An aspartate on a strand, beside a loop with exposed backbone, marked the binding site on the target, a dinitrogenase iron-molybdenum cofactor protein from Euryarchaeota. All structures and binding effects described here were inferred by computation, not observed.

Target sequence: MKIAVPTDSKGGLSDIIFNHFGMAPTYTVVEIVDNKISNVEIIDNTSDHYGGSESPVELLLKKNVGVVICSNLGPRAMEILREQGFDLFFTKREKVSEVIEKFIKGELERFSSDKSSCNPPKNL

Starting minibinder, 64 residues: SPDRMADRVERLLDEHAAAPSPELARRIRRDLDGYRFAVRGLPGRPAYDRHLQRFRALVARAAQ

Structure prediction before any mutation:
Amino acid sequence: MKIAVPTDSKGGLSDIIFNHFGMAPTYTVVEIVDNKISNVEIIDNTSDHYGGSESPVELLLKKNVGVVICSNLGPRAMEILREQGFDLFFTKREKVSEVIEKFIKGELERFSSDKSSCNPPKNL
Amino acid sequence: SPDRMADRVERLLDEHAAAPSPELARRIRRDLDGYRFAVRGLPGRPAYDRHLQRFRALVARAAQ
């Protein structure tokens, strides 16, 4: 299972969660096997904001990411991510390693738990 | 079961491709959303990555 978190230009387990999913300089992609970190990859955000043409969602799809953990997420990005089967969790701006540990322990809240295509959340 | 959910969506997509209808399209969207919810979860669920990949393939078919 792969988890993506928005990070600053440094990235990695020791970096702090970046405050906006779509504007992050990098994404840190963490692979979990048997409730343990098996791999960490730092990818550059190549979206229009950084001179590229590939959206953040397209980048994460190519990396086979299933989970996104962030502190702030726009309503359109949230809709697109959910449509593609991403599972979306909320975190405060903390160290990536601490956020991943909380996720493995089941201590993070979802942005929404009752989402369907017929009944979208009103305030996301 | 998630496998049966995915099989049903695939059958509905096959039926819709052969004979498009608004009723089939609504059933596909509903059943695909049910499968999406079944795939959501915490790390360590068996077959999570396989079902995520299958879900995304069905979404891509539905968008055609």

That aspartate, D87, lay against R40 in the binder's second helix. From the third helix, Y48, D49, L52, F55 and R56 reached the target around M1, V65, G66, Q84 and G85. Each trial mutated the best design so far, called the reference.

Trial 1 changed R to W at position 40, against target D87, and Y to K at position 48, which rested on target M1 and hydrogen-bonded to the G66 backbone. The prediction was a large regression from the reference. No reliable pose emerged, so neither mutation could be singled out.

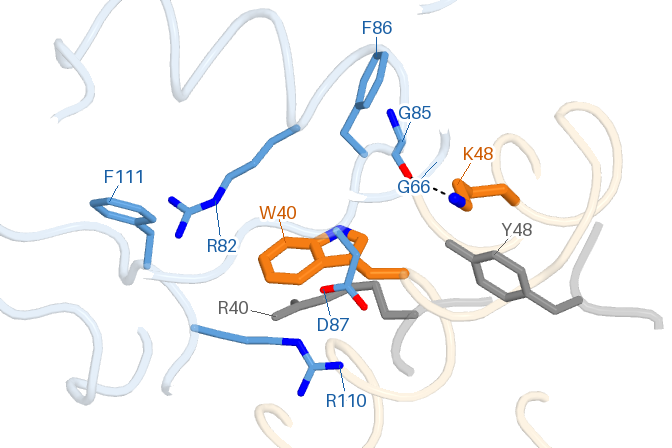
R to W at position 40 and Y to K at position 48, old side chains gray and new orange, with target G66, D87 and R110 in blue. In every panel, a dashed line is a polar contact in that particular model; only those that persist from model to model count as bonds in the text.

Trial 2 changed Y to F at position 48, beside target M1 and G66, and V to R at position 59, which grazed target E83 and Q84. The modelled grip loosened sharply, and placement became uncertain. Phenylalanine lacks the hydroxyl that could bond to G66, though the arginine may also have been responsible.

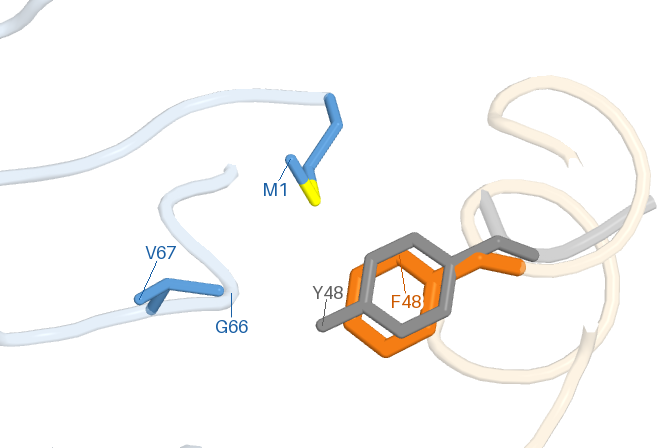
Y to F at position 48, overlaid on the earlier pose, with target M1, G66 and V67.

Trial 3 changed R to Y at position 36, lightly touching target R82, G85, S116 and S117, and V to Y at position 59, near target E83 and Q84. Against the reference, the variant was predicted to bind far more weakly. It had no dependable pose, perhaps because one or both rings crowded the interface edge.

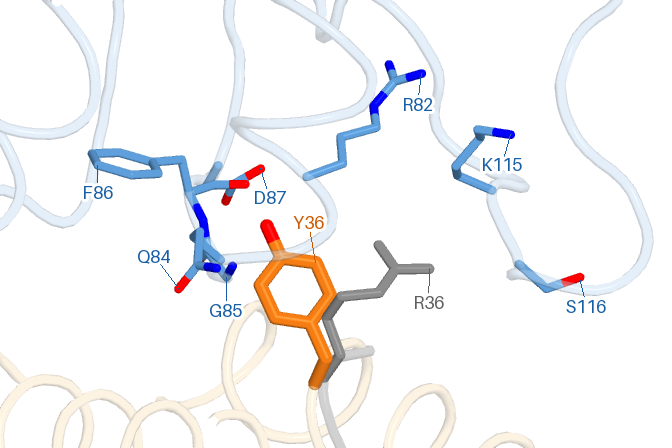
R to Y at position 36, overlaid on the earlier pose, with target R82, G85 and D87.

Trial 4 changed R to E at position 36, near target R82 and G85, and P to I at position 43, a loop residue brushing target M1. According to the prediction, the binder became far worse at holding the target. Repulsion between the glutamate and target D87 was conceivable, but there was no trustworthy pose to check.

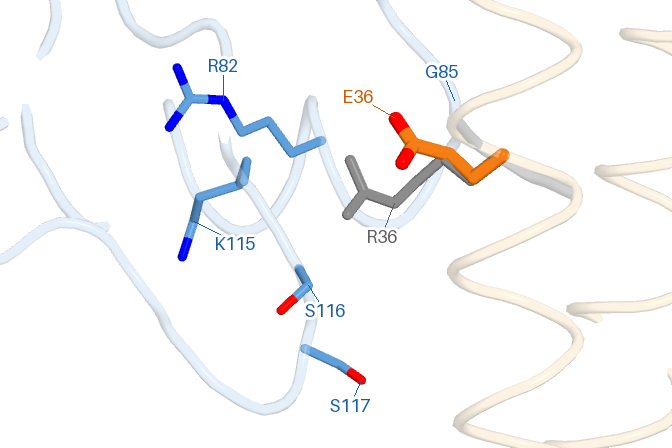
R to E at position 36, overlaid on the earlier pose, with target R82, G85 and S116.

Trial 5 changed F to E at position 37 and A to K at position 63, where neither old residue steadily touched the target. The pair boosted predicted binding and became the reference. The pose shifted, binder K63 formed a salt bridge with target E83, and binder R40 stopped packing against target D87. The bridge was a plausible cause, although binder E37 could have helped without a steady contact.

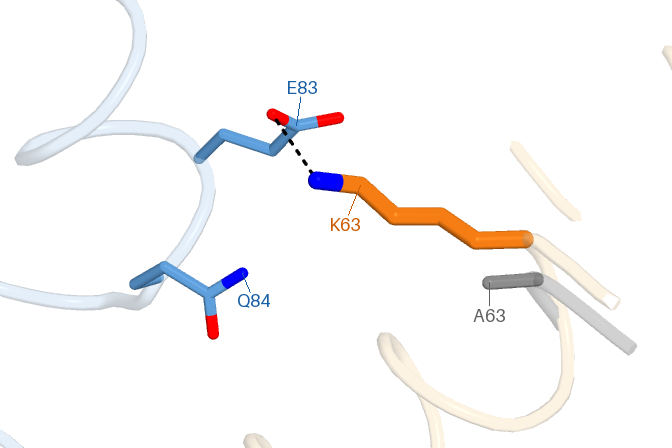
A to K at position 63, with target E83 and Q84.

Trial 6 changed D to S at position 49, now only brushing target M1, and K to G at position 63, the partner of target E83. Adding these mutations was expected to weaken binding. Neither new residue held a contact. The lost bridge, glycine's poor helix propensity or the missing aspartate could each have mattered.

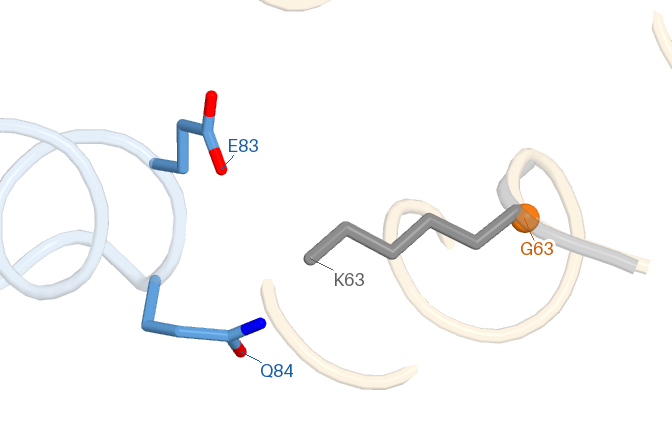
K to G at position 63, with target E83 and Q84.

Trial 7 changed F to W at position 55, which lay against target Q84 and G85. This was a computed improvement on the reference and was carried forward. Tryptophan kept those partners, and its broader ring may have better covered the backbone that glycine leaves exposed. The pose also shifted: binder R36 bonded to the target's G85 backbone and bridged to D87, while binder R40 gave up a D87 bridge and leaned on target R110. Binder L52 and R56 eased off target G85 and F86, respectively.

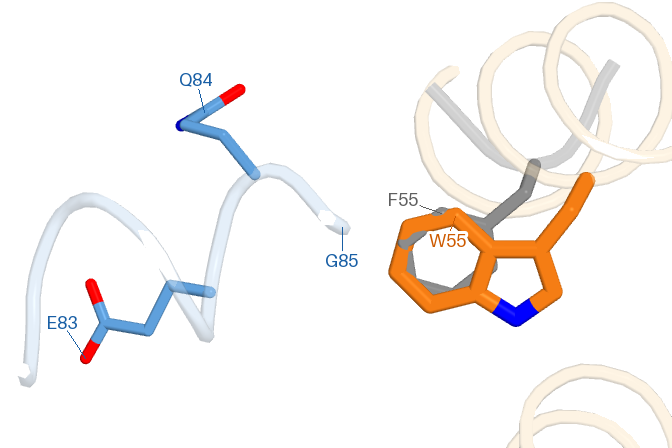
F to W at position 55, with target E83, Q84 and G85.

Trial 8 changed P to H at position 43, now against target F103 and I104, and Q to L at position 53, which skimmed target N64. The predicted grip loosened greatly. Histidine met target M1, F89 and F103, while leucine stayed marginal. Binder R40 regained its bridge, but binder G41 and G44 lost backbone hydrogen bonds to target D87, R110 and N35. The contacts offered no clear explanation.

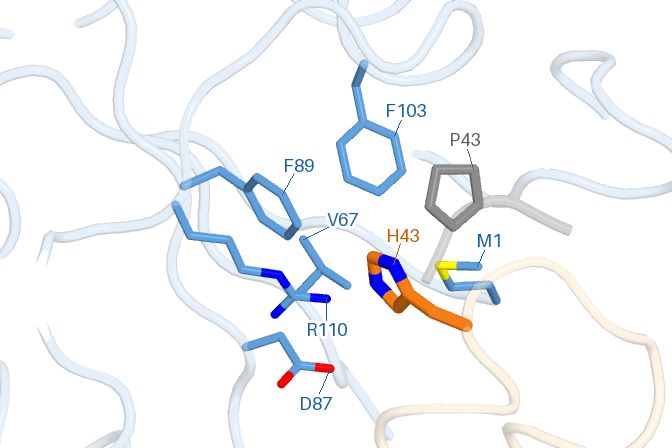
P to H at position 43, the old binder overlaid on the new pose, with target M1, F89 and F103.

Trial 9 changed L to F at position 52, in light contact with target V65, G66 and G85. The variant was computed to bind far more weakly than the reference. No reliable pose remained, suggesting that the space beside these loops was too tight for a rigid ring.

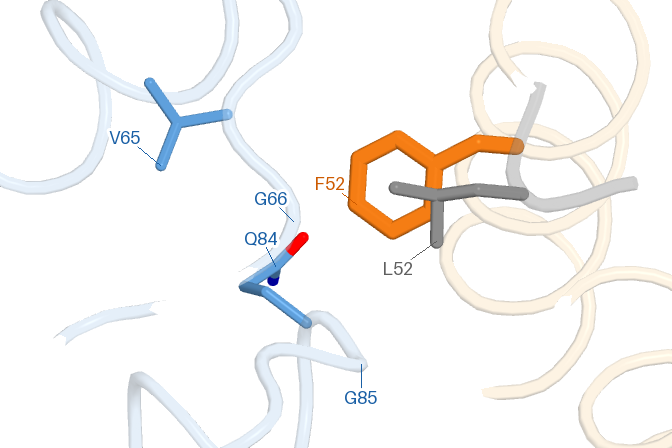
L to F at position 52, with target V65, G66 and G85.

Trial 10 changed L to Y at position 42, grazing target M1, F103 and R110, and P to I at position 43, against target F103 and I104. By prediction, the binder held the target better, and it became the reference. Isoleucine settled on target D87 and F89, while tyrosine made no lasting contact. Binder R40 bridged to D87 again and binder L52 returned to target G85, though the backbone bonds from binder G41 and G44 disappeared. Hydrophobic packing on F89 may have helped, but neither mutation was tested alone.

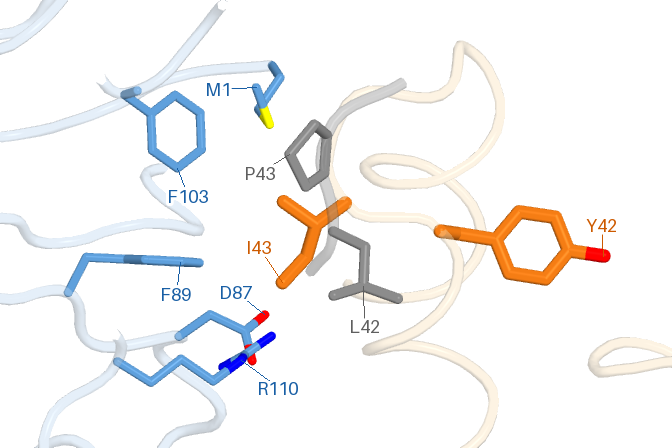
L to Y at position 42 and P to I at position 43, the old binder overlaid on the new pose, with target D87, F89 and F103.

Trial 11 changed D to L at position 49, bonded to the target's M1 backbone, and R to K at position 56, which lay on target L61 and bonded to the V65 and Q84 backbones. Together they greatly reduced predicted binding and left the pose unresolved. Leucine's side chain cannot hydrogen-bond, and lysine probably could not span both backbones as arginine's forked tip did. Either loss might have sufficed.

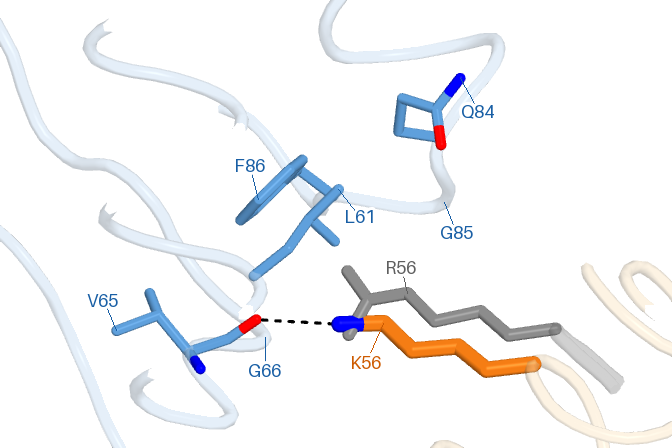
R to K at position 56, with target L61, V65 and Q84.

Trial 12 changed only D to K at position 49, the partner of the target's M1 backbone. Adding it was expected to make binding much weaker. Lysine found no steady contact, so the likely cost was the lost hydrogen bond, perhaps compounded by positive charge near target K2.

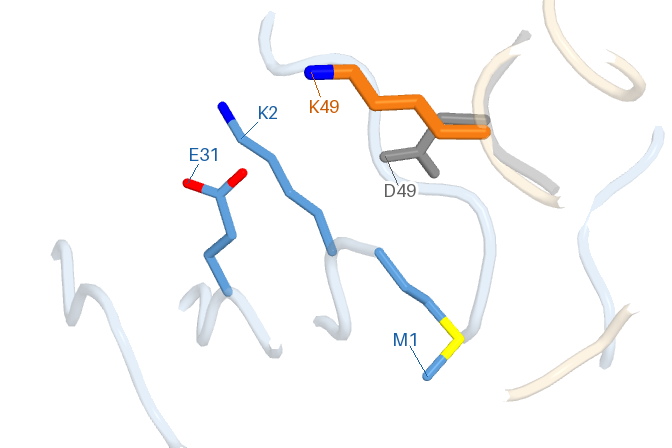
D to K at position 49, with target M1, K2 and E31.

Trial 13 changed I to L at position 43, which rested on target D87 and F89. The computed result was essentially no change, and the reference stayed. Leucine kept the F89 contact, which apparently sufficed even though binder R40 lost its bridge and binder Y48 its packing against target G66.

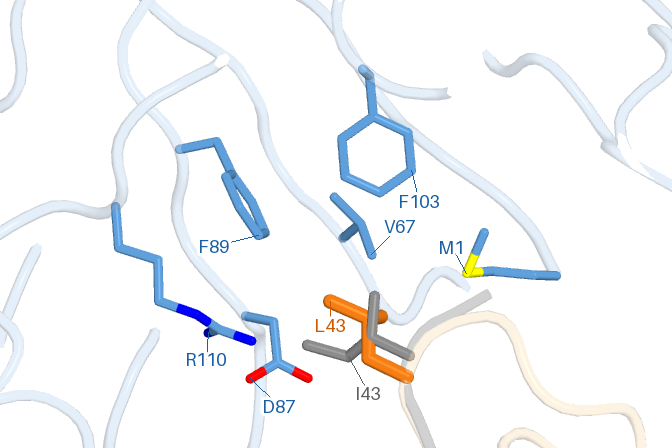
I to L at position 43, with target D87 and F89.

Trial 14 changed I to R at position 43, again at target D87 and F89. The modelled grip loosened markedly. Arginine left F89, touched target M1 and bridged to D87, close to the positive target R110. Despite new contacts elsewhere, binder Y48 lost hydrogen bonds to target G66 and D87, and binder D49 moved from M1 toward the like-charged target E31. The new bridge apparently could not repay that disruption.

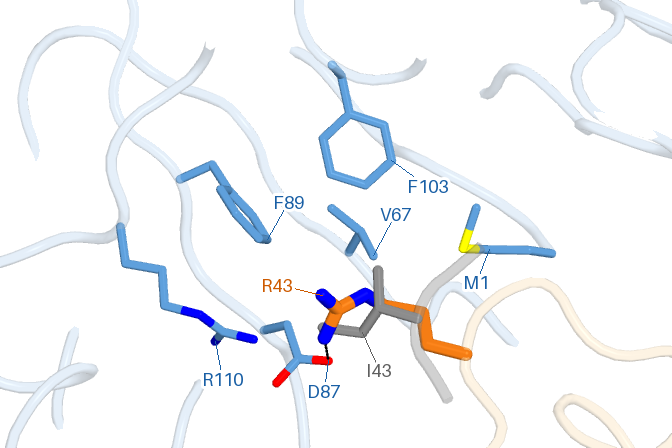
I to R at position 43, with target M1, D87, F89 and R110.

Trial 15 changed R to Q at position 40, which bridged to target D87 near R110. Variant and reference were predicted to bind about equally, so arginine stayed. Glutamine hydrogen-bonded to D87, and binder Y48 gained packing there. Relief from repulsion by R110 may have offset the lost bridge.

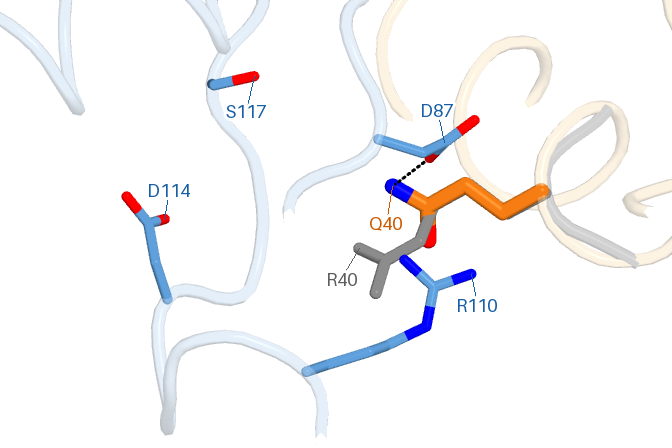
R to Q at position 40, with target D87 and R110.

Trial 16 changed R to K at position 40 and D to R at position 49, the partners of target D87 and M1, respectively. The prediction made this binder far worse at holding the target. In a shifted pose, lysine lost D87 but remained near target R110, while arginine bridged to target E31 beside the positive K2. Trial 12 suggested that losing the aspartate could have been enough.

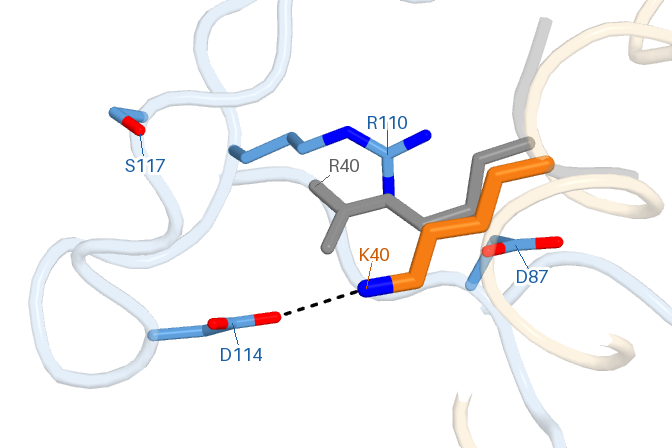
R to K at position 40, with target D87 and R110.

Trial 17 changed A to M at position 62, which had no steady target contact. The mutation did not appreciably alter predicted binding and was not kept. Methionine found no partner either, probably because it lay outside the interface.

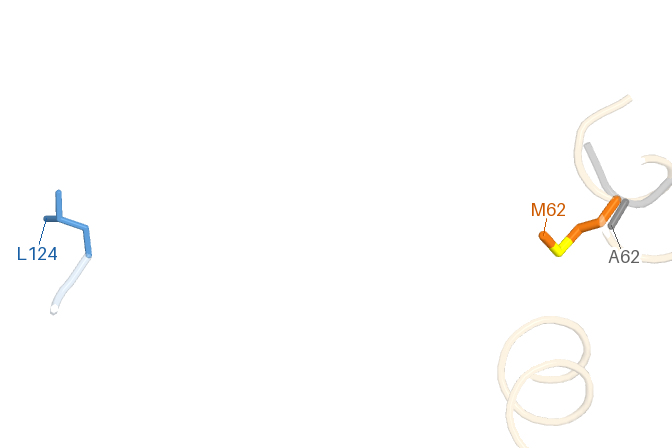
A to M at position 62, with target L124.

Trial 18 changed A to V at position 25 and R to T at position 29, both second-helix residues without lasting contacts. Adding them was expected to make little difference, and the reference stood. Valine met target L124, threonine brushed target C118 and P120, and binder Y48 gained packing on target D87. Contacts with the target's tail seemed to add little.

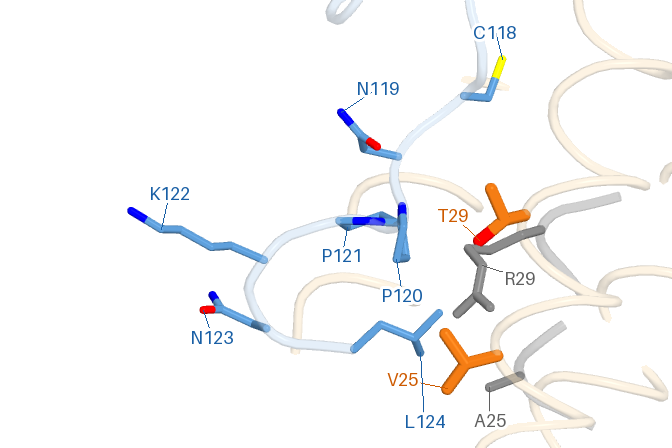
A to V at position 25 and R to T at position 29, with target C118, P120 and L124.

Trial 19 changed E to H at position 37, which lacked a steady partner, and L to M at position 52, against target G85. The prediction was a large regression from the reference. Histidine grazed target S117, methionine stayed on G85, and binder R29 and K63 gained contacts with the target's tail. These contacts did not explain the drop.

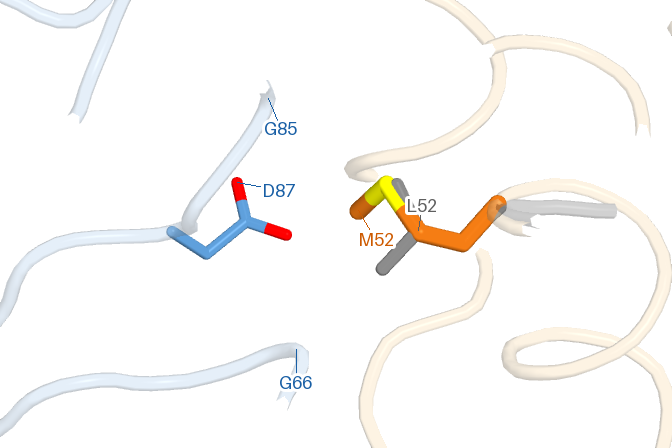
L to M at position 52, with target G66, G85 and D87.

The best design in the series came from trial 10 and carried E37, Y42, I43, W55 and K63. It was predicted to bind far better than the start, with a confidently modelled interface.

Final sequence: SPDRMADRVERLLDEHAAAPSPELARRIRRDLDGYREAVRGYIGRPAYDRHLQRWRALVARAKQ

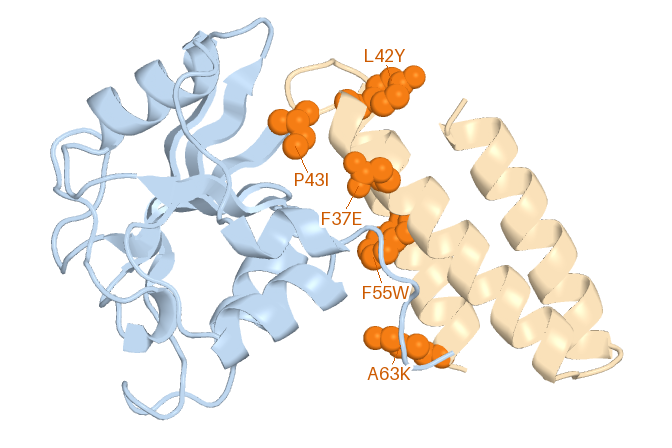
The final complex, target pale blue and binder pale orange, with side chains that differ from the start as orange spheres.

The predictions favored a binder that engaged the target's exposed backbone: aspartate at position 49 for target M1, leucine at 52 against G85, and tryptophan at 55 over Q84 and G85. Binder Y48 and R56 supplied further backbone hydrogen bonds, although their replacements were tested only alongside other mutations.

Around target D87, they favored arginine at binder position 36, arginine or glutamine at 40, and isoleucine or leucine at 43 to reach target F89. Lysine at 63 suited target E83, though the evidence at 36 and 63 also came from paired mutations. The clearest things to avoid were positive charge at binder positions 43 and 49 and phenylalanine at 52, while extra contacts with the target's tail brought no predicted gain.